# Changing an antibody Fv against a KEOPS Pcc1-like subunit

The target is the KEOPS complex Pcc1-like subunit from a Thermoprotei archaeon.

Target sequence (residues written without a prefix): MHKVELAIEIPERKLLKSLYQSLQAECKAPVDRSGRNIVTVRIVNKNLLISITSKNISNLRAVTNTYLYLIYAALSTLEAVNKY

Starting Fv (heavy chain H:, light chain L:, each numbered sequentially): VH: EVQLQESGPSLVKPSQTLSLTCSVTGDSVTSDLWSWIRKFPGNKLEYMGYISSEGETYYHPSLKSRISITRDTSKNQHYLQLSSVTTEDTATYYCANRSTYYWGEGTLVTVSA VL: DIVLTQSPATLSVTPGDSVSLSCRASQSLFKFLHWYQQKSHESPRLLIKYANKLHSGIPSRFSGSGSGTDFTLSINSVETEDFGMYFCQQRLMMILTFGGGTKLEIK

Computed backbone of the complex, before any changes:
Amino acid sequence: MHKVELAIEIPERKLLKSLYQSLQAECKAPVDRSGRNIVTVRIVNKNLLISITSKNISNLRAVTNTYLYLIYAALSTLEAVNKY
Amino acid sequence: EVQLQESGPSLVKPSQTLSLTCSVTGDSVTSDLWSWIRKFPGNKLEYMGYISSEGETYYHPSLKSRISITRDTSKNQHYLQLSSVTTEDTATYYCANRSTYYWGEGTLVTVSA
Amino acid sequence: DIVLTQSPATLSVTPGDSVSLSCRASQSLFKFLHWYQQKSHESPRLLIKYANKLHSGIPSRFSGSGSGTDFTLSINSVETEDFGMYFCQQRLMMILTFGGGTKLEIK
């Protein structure tokens, strides 16, 4: 089994909660319908903790990149809105 | 204002257990990832691991068999234990608050016969 | 494991010079990289958060840039208090990693 563990600090509480809820929905969604990956998402203080486990390292990398892209897109959208 | 202070022996013999205390004072985040970090001679920094407010721990894989991070919430303290030390464990040890970026003053621990 | 490679290892300058320090990551960090300063016998001090956000209380002569794998810390008009070690730190993985550091020293 291969594992990636992320700890991403998000100081804005509403954004943190919103991201958490979106990623929890993604954990249950069809991105990985095979059950080959185990993804957990939780909040500790200002940190969004994400654990991804897979038997296949290529799949682990792909799922990890999917989650990072979702987080980056959300953070980029908030940054644009807050400027205005 | 958060203040962090490391304490413990400055000299430990090989094969013994290194034990350090981090005392936390001040107005701080109500929960966090309380961390231990060490700096080797030559300025290499290594993140050793953390304990969460819920008592969950995560350790650097290279240390996993030898490290224990525990806490006493009534004393507002966190503890590092590193067993079976060698001279390669000689370093300055820091406790740190992961989310607020505060580091303690650090304590030099020398492992020597 | 994410490896952070800092260059140069040592940078010798005269006060008043402007300098740039490099940090390269083995994997994309997006913007999850911090910069720290550590002077002799002191704890590390946070300078820059998230690649380019100046931490509260840090002089504006410090700035950061970059994203992905290539990051730069810039110091405009170095002051005598700026000499010391500078470390980059990735903030993406649960186990944090640090670069090897750049020593900024007086010429």
């Amino acid at each position: 089994m291969h594992k990636v563990e992320l700890a991403i600090e998000i100081p804005e509480r509403k954004l943190l909660k919103s991201l958490y809820q979106s990623l929890q929905a993604e954990c249950k969604a069809p991105v990985d319908r095979s059950g080959r990956n185990i993804v957990t998402v939780r909040i500790v203080n200002k940190n969004l903790l994400i654990s991804i486990t897979s038997k296949n390292i290529s799949n682990l990398r792909a799922v990890t990149n999917t989650y990072l892209y979702l987080i980056y897109a959300a953070l980029s959208t908030l940054e644009a809105v807050n400027k205005y | 204002e958060v203040q962090l202070q490391e304490s413990g022996p400055s000299l430990v013999k090989p094969s013994q257990t290194l034990s350090l205390t981090c005392s936390v004072t001040g107005d701080s985040v109500t929960s966090d990832l309380w961390s231990w970090i060490r700096k080797f001679p030559g300025n290499k920094l290594e993140y050793m691991g953390y304990i969460s407010s819920e008592g969950e721990t995560y350790y650097h894989p290279s240390l996993k068999s030898r490290i224990s991070i525990t806490r006493d919430t009534s004393k507002n303290q966190h503890y590092l234990q590193l067993s079976s030390v060698t001279t390669e464990d000689t370093a300055t040890y820091y406790c740190a608050n992961r989310s607020t970026y505060y580091w303690g003053e650090g304590t030099l621990v020398t492992v020597s016969a | 494991d994410i490896v952070l490679t800092q260059s140069p290892a040592t940078l010798s300058v005269t006060p008043g010079d402007s300098v740039s320090l490099s940090c390269r990551a083995s994997q994309s960090l997006f913007k999850f990289l911090h910069w720290y300063q550590q002077k002799s016998h002191e704890s590390p001090r946070l300078l820059i958060k998230y690649a380019n956000k100046l931490h509260s209380g840090i002089p504006s002569r410090f700035s950061g840039s970059g994203s992905g794998t290539d990051f730069t810390l810039s110091i405009n008009s170095v002051e005598t208090e700026d000499f010391g070690m500078y470390f980059c730190q990735q903030r993406l993985m649960m186990i944090l990693t640090f670069g090897g550091g750049t020593k900024l020293e007086i010429k």

All structures and binding outcomes here are computed predictions, with no experiment behind them.

## 1. H:E56Y

H:E56Y is expected to lower affinity relative to the starting design, the first reference. In CDR-H2, H:E56 forms a salt bridge with R42, whereas tyrosine only grazes that arginine. The ring probably offers too little packing to repay the lost charge pair.

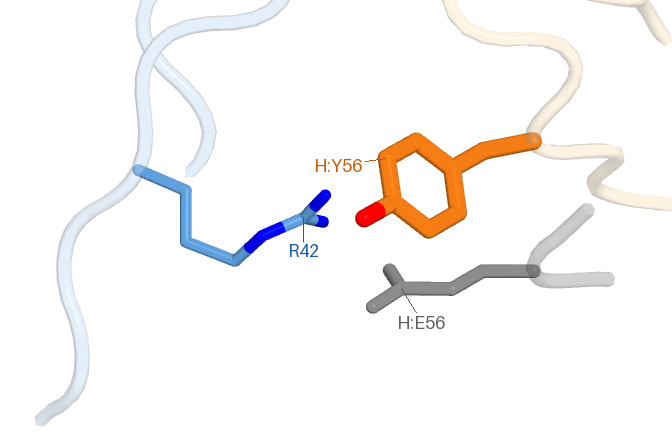
H:E56Y near R42, with the old side chain gray, the new one orange and the target blue. These views use one predicted model apiece and draw its polar contacts as dashes; some don't hold up in repeat predictions, and the text doesn't count them.

## 2. H:S99K

Should H:S99K be adopted, the target is predicted to be held far more weakly. H:S99 in CDR-H3 hydrogen-bonds to N47. The lysine candidate cannot be placed reliably on the target, so its contacts are unknown. A long, positive side chain may fit poorly where serine sits.

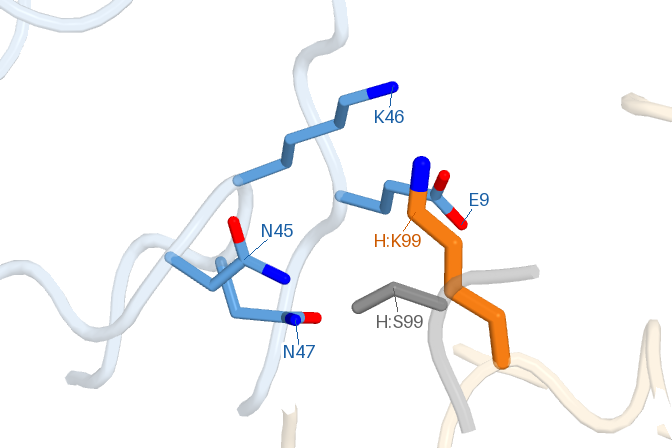
H:S99K laid onto the reference pose, with E9, N45, K46 and N47.

## 3. L:Y50F

Taken on its own, L:Y50F appears to favor binding in the prediction, and this candidate becomes the reference. The CDR-L2 tyrosine hydrogen-bonds to the backbone of E9, while phenylalanine makes only faint contact there. These contacts do not explain the gain, though shedding the hydroxyl may make the ring easier to bury.

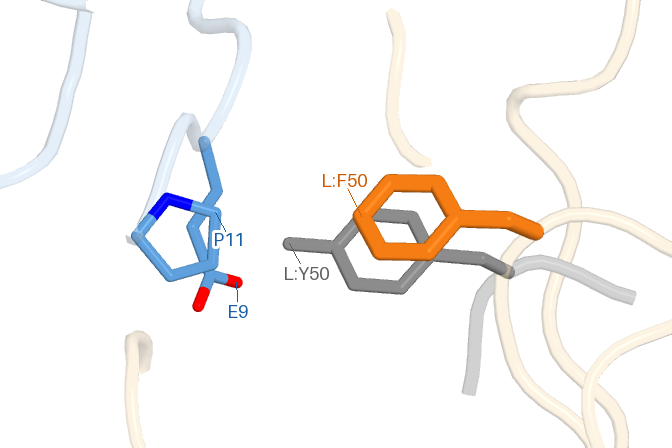
L:Y50F beside E9 and P11.

## 4. H:Y101E

Change: H:Y101E. Predicted effect on the binder's hold on the target: much looser. H:Y101 in CDR-H3 lies against E9 and hydrogen-bonds to it. With glutamate, no dependable binding arrangement emerges. Loss of the ring and repulsion from E9 are both plausible causes.

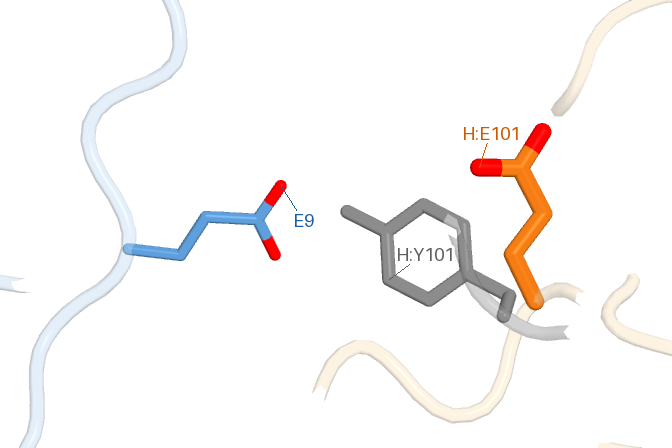
H:Y101E overlaid on the reference pose beside E9.

## 5. H:Y101Q

H:Y101Q is expected to lower affinity sharply. Glutamine is neutral and can donate hydrogen bonds, yet the bound position is again uncertain. Repulsion alone therefore cannot account for both results. More likely, E9 is best served by tyrosine's combination of a flat surface and a well-placed hydroxyl.

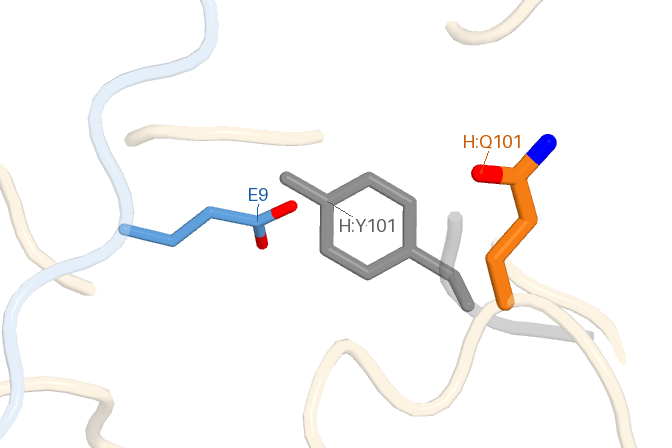
H:Y101Q with target residue E9.

## 6. L:M93W

With L:M93W adopted, the modelled hold on the target is weaker. L:M93 in CDR-L3 rests against V4. Tryptophan keeps that contact and reaches L6 and T64, but the hydrogen bond from H:Y58 to E5 disappears. The bulky indole may gain its extra contacts by disturbing the fit nearby.

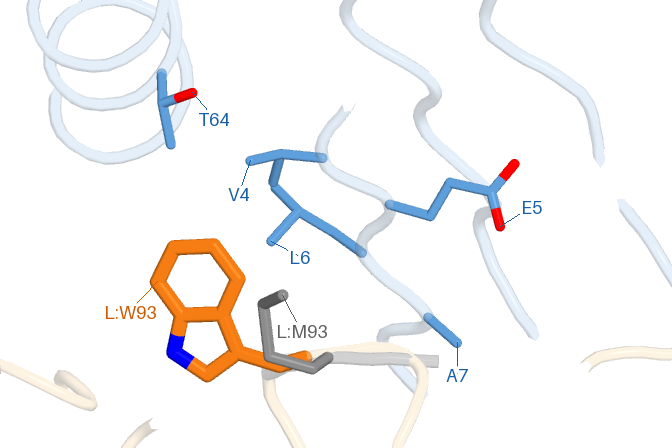
L:M93W among V4, E5, L6, A7 and T64.

## 7. L:L92Y

By itself, L:L92Y appears to disfavor predicted binding strongly. L:L92 in CDR-L3 nestles against L6, I8 and L68, while its backbone hydrogen-bonds to that of A7. The tyrosine candidate has no trustworthy placement. This hydrophobic patch between strand and helix probably cannot accommodate a longer, rigid side chain with a polar tip.

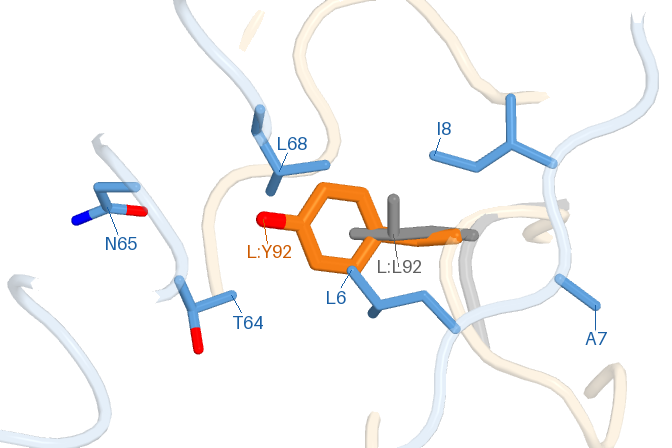
L:L92Y superimposed on the reference pose, with L6, A7, I8 and L68.

## 8. L:F32V

Change: L:F32V. Computed hold on the target: far looser. L:F32 in CDR-L1 spans I8 on a strand and L75 on a helix. With valine, the geometry of the complex is unresolved. Valine is also hydrophobic, but is probably too short to bridge these residues.

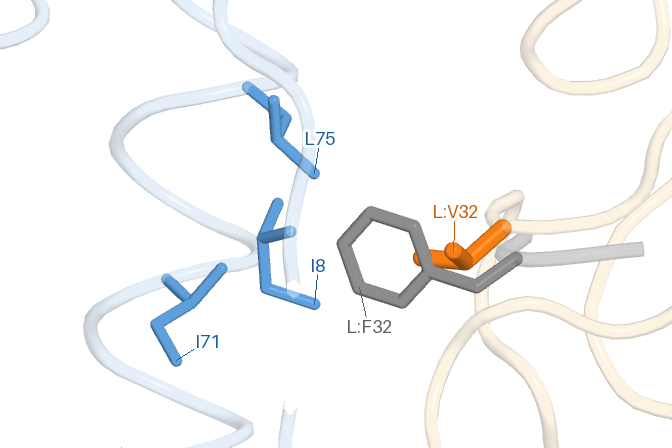
L:F32V with I8, I71 and L75.

## 9. L:R91V

L:R91V is expected to reduce affinity. The CDR-L3 arginine forms a salt bridge with E9, whereas valine merely brushes A7 and I8. Elsewhere, L:M93 gains contact with L6, and H:S99 loses its hydrogen bond to N47. Depriving E9 of its positive partner is the likeliest cost.

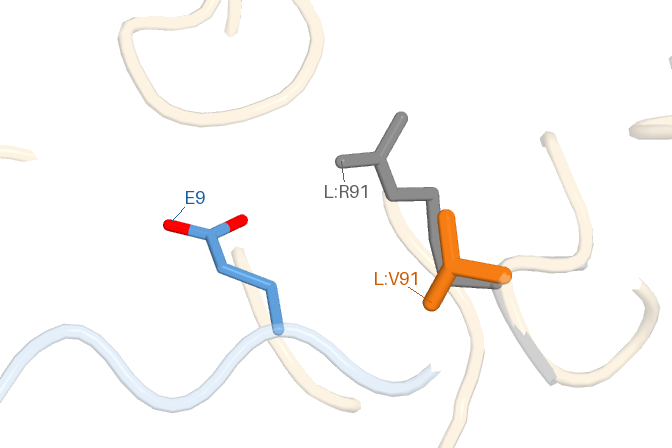
L:R91V next to E9.

## 10. H:Y58R + L:M93Y

Should H:Y58R + L:M93Y be adopted, the target is predicted to be held more tightly. Both changes join L:Y50F in the reference.

In CDR-H2, H:R58 still lies against E5 and replaces the tyrosine's hydrogen bond with a salt bridge, although it also approaches the positive R42. L:Y93 covers L6 as well as V4, and L:F32 gains contact with Y72. Charge pairing and wider hydrophobic coverage may both help, with tyrosine perhaps easier to fit than tryptophan at L:93. Neither change is tested alone, so the credit cannot be divided.

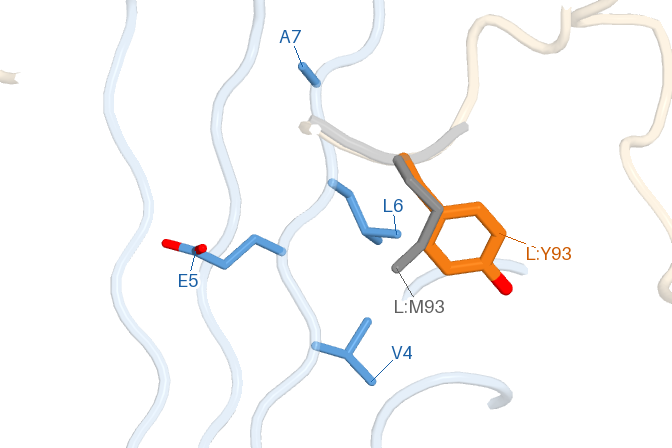
L:M93Y alongside V4, E5, L6 and A7.

## 11. L:M94R

Taken alone, L:M94R appears to disfavor binding in the model. L:M94 in CDR-L3 pairs its backbone with that of E5 and contacts E5, L6, A7 and L49. Arginine retains all this, adding a salt bridge to E5 and hydrogen bonds to S51 and the L6 backbone, but its charge comes close to R42.

Farther away, H:L33 shifts from V44 and N47 to N45, H:S53 replaces H:D32 in bonding to N45, and L:K53 pairs with E79. Repulsion and the cost of burying a charge may outweigh the new polar bonds.

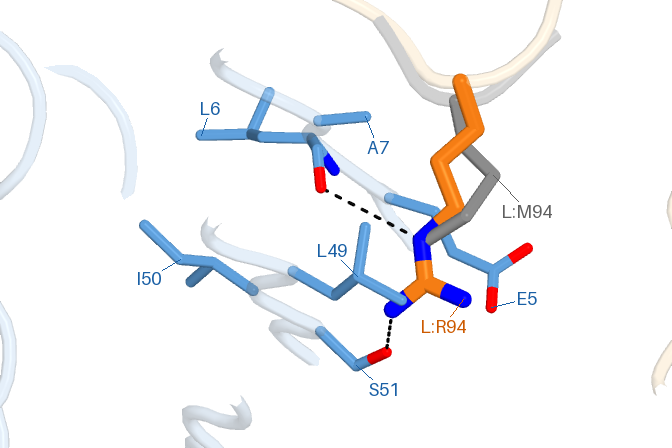
L:M94R with E5, L6, A7, L49 and S51.

## 12. L:F30Y + L:R91T

Changes: L:F30Y + L:R91T. Predicted effect on the binder's hold: looser. In CDR-L1, L:Y30 keeps the contact with Y72 and adds L75, while L:F32 loses Y72. L:T91 gives up the E9 salt bridge and scarcely reaches A7. The parallel with L:R91V points to the missing bridge, but the effect of L:F30Y alone remains unknown.

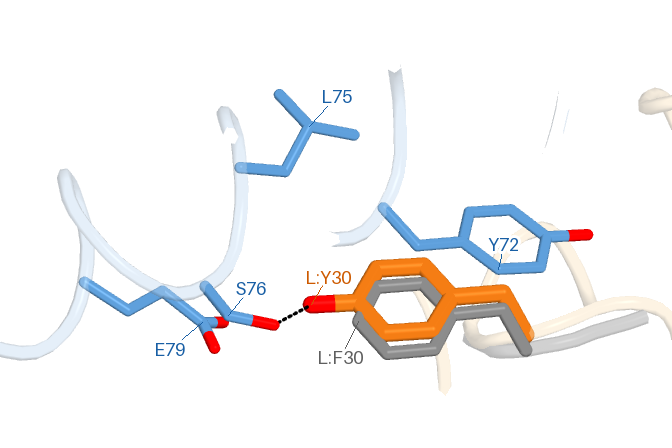
L:F30Y beside Y72, L75, S76 and E79.

## 13. H:L33F

H:L33F is expected to raise affinity, and it is carried into the reference. The CDR-H1 leucine touches V44 and N47, while phenylalanine lies against V44 and L49. H:R58 is also no longer close to R42. A better hydrophobic match and reduced repulsion plausibly outweigh the loss of the hydrogen bonds from H:D32 to N45 and from H:S99 to N47.

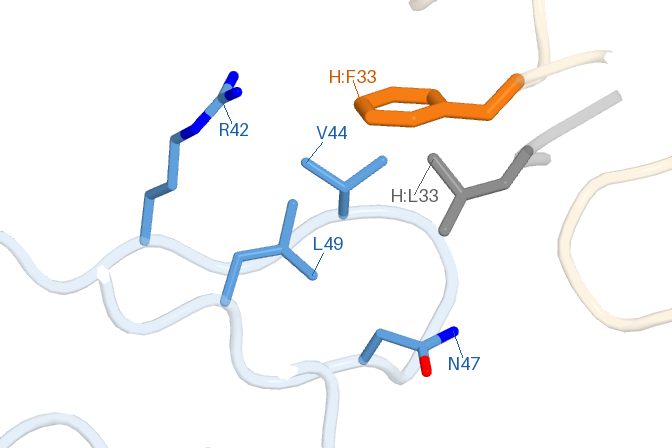
H:L33F among R42, V44, N47 and L49.

## 14. H:S53D + L:L92A

If H:S53D + L:L92A is adopted, the target is expected to be held much more weakly. H:S53 in CDR-H2 has no lasting target contact, whereas aspartate forms a salt bridge with R42 and touches V44. L:A92 keeps the backbone bond to A7 and the contact with L68, but loses I8.

The surroundings also shift. L:F30, L:K31 and L:F32 gain contacts with Y69, Y72 and L68, respectively. H:R58 no longer rests against E5, and the hydrogen bonds from H:Y101 to E9 and from the L:S28 backbone to Y72 vanish. An underfilled patch at I8 may drive this rearrangement, though H:S53D could contribute.

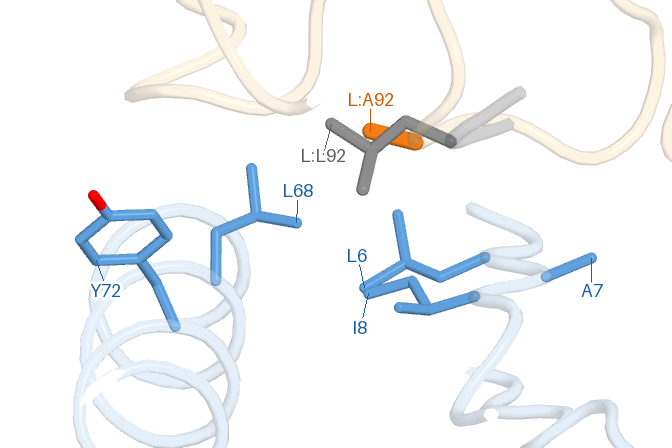
L:L92A with L6, A7, I8, L68 and Y72.

## 15. H:D32V

On its own, H:D32V appears to weaken predicted binding greatly. In the reference, this CDR-H1 aspartate only skims N45, yet the valine candidate yields no reliable bound structure. The contacts do not explain so large a loss. Aspartate may help maintain the loop's shape.

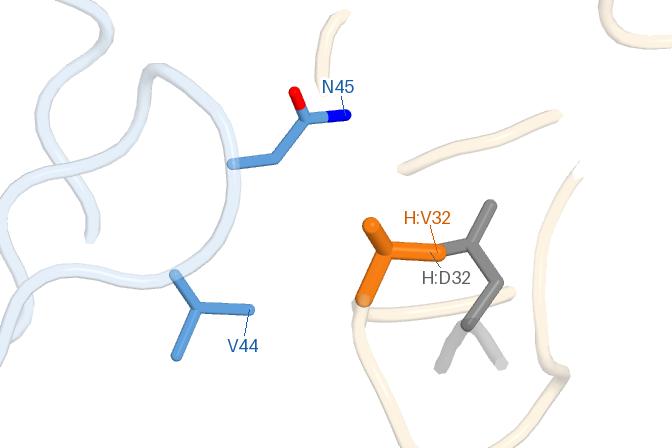
H:D32V near V44 and N45.

## The final design

Candidate 13 is the best overall, carrying H:L33F + H:Y58R + L:Y50F + L:M93Y. Its interface is modelled with confidence, and it is predicted to bind far better than the starting design.

Final sequence: VH: EVQLQESGPSLVKPSQTLSLTCSVTGDSVTSDFWSWIRKFPGNKLEYMGYISSEGETRYHPSLKSRISITRDTSKNQHYLQLSSVTTEDTATYYCANRSTYYWGEGTLVTVSA VL: DIVLTQSPATLSVTPGDSVSLSCRASQSLFKFLHWYQQKSHESPRLLIKFANKLHSGIPSRFSGSGSGTDFTLSINSVETEDFGMYFCQQRLYMILTFGGGTKLEIK

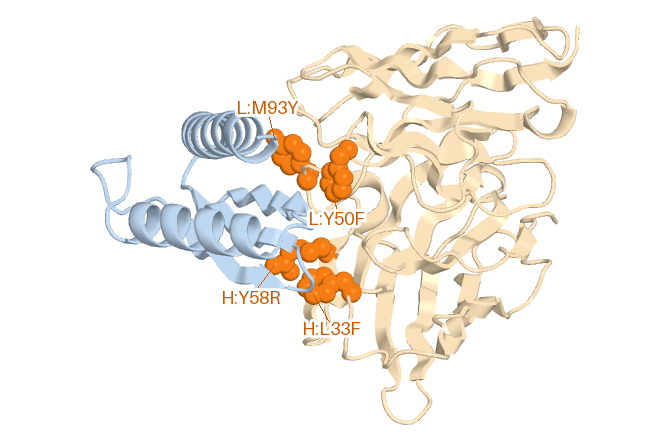
The final complex, with the target pale blue, the binder pale orange and the changed side chains as orange spheres.

## What this target wants

The predictions favor a CDR-L3 that pairs backbone to backbone with the target strand at E5 and A7 and covers the adjacent hydrophobic surface. That means leucine at L:92, an uncharged methionine at L:94 and, at least together with H:R58, tyrosine at L:93. Phenylalanine suits L:32 across I8, Y72 and L75, H:33 over V44 and L49, and L:50, which ends up against E9 and P11. L:F30 adds cover on the helix.

Charged target residues are best met by complementary partners: L:R91 and the hydrogen-bonding H:Y101 at E9, H:R58 at E5, and a CDR-H2 glutamate at R42 (H:E56 initially, H:E54 in the final model).

The predictions argue against shrinking L:F32, replacing H:Y101 or L:R91, and removing the acids at H:32 or H:56. They also disfavor positive charge at H:99 or L:94, tyrosine at L:92 and tryptophan at L:93. Side chains that match the local shape and charge fare better than those that merely add contacts.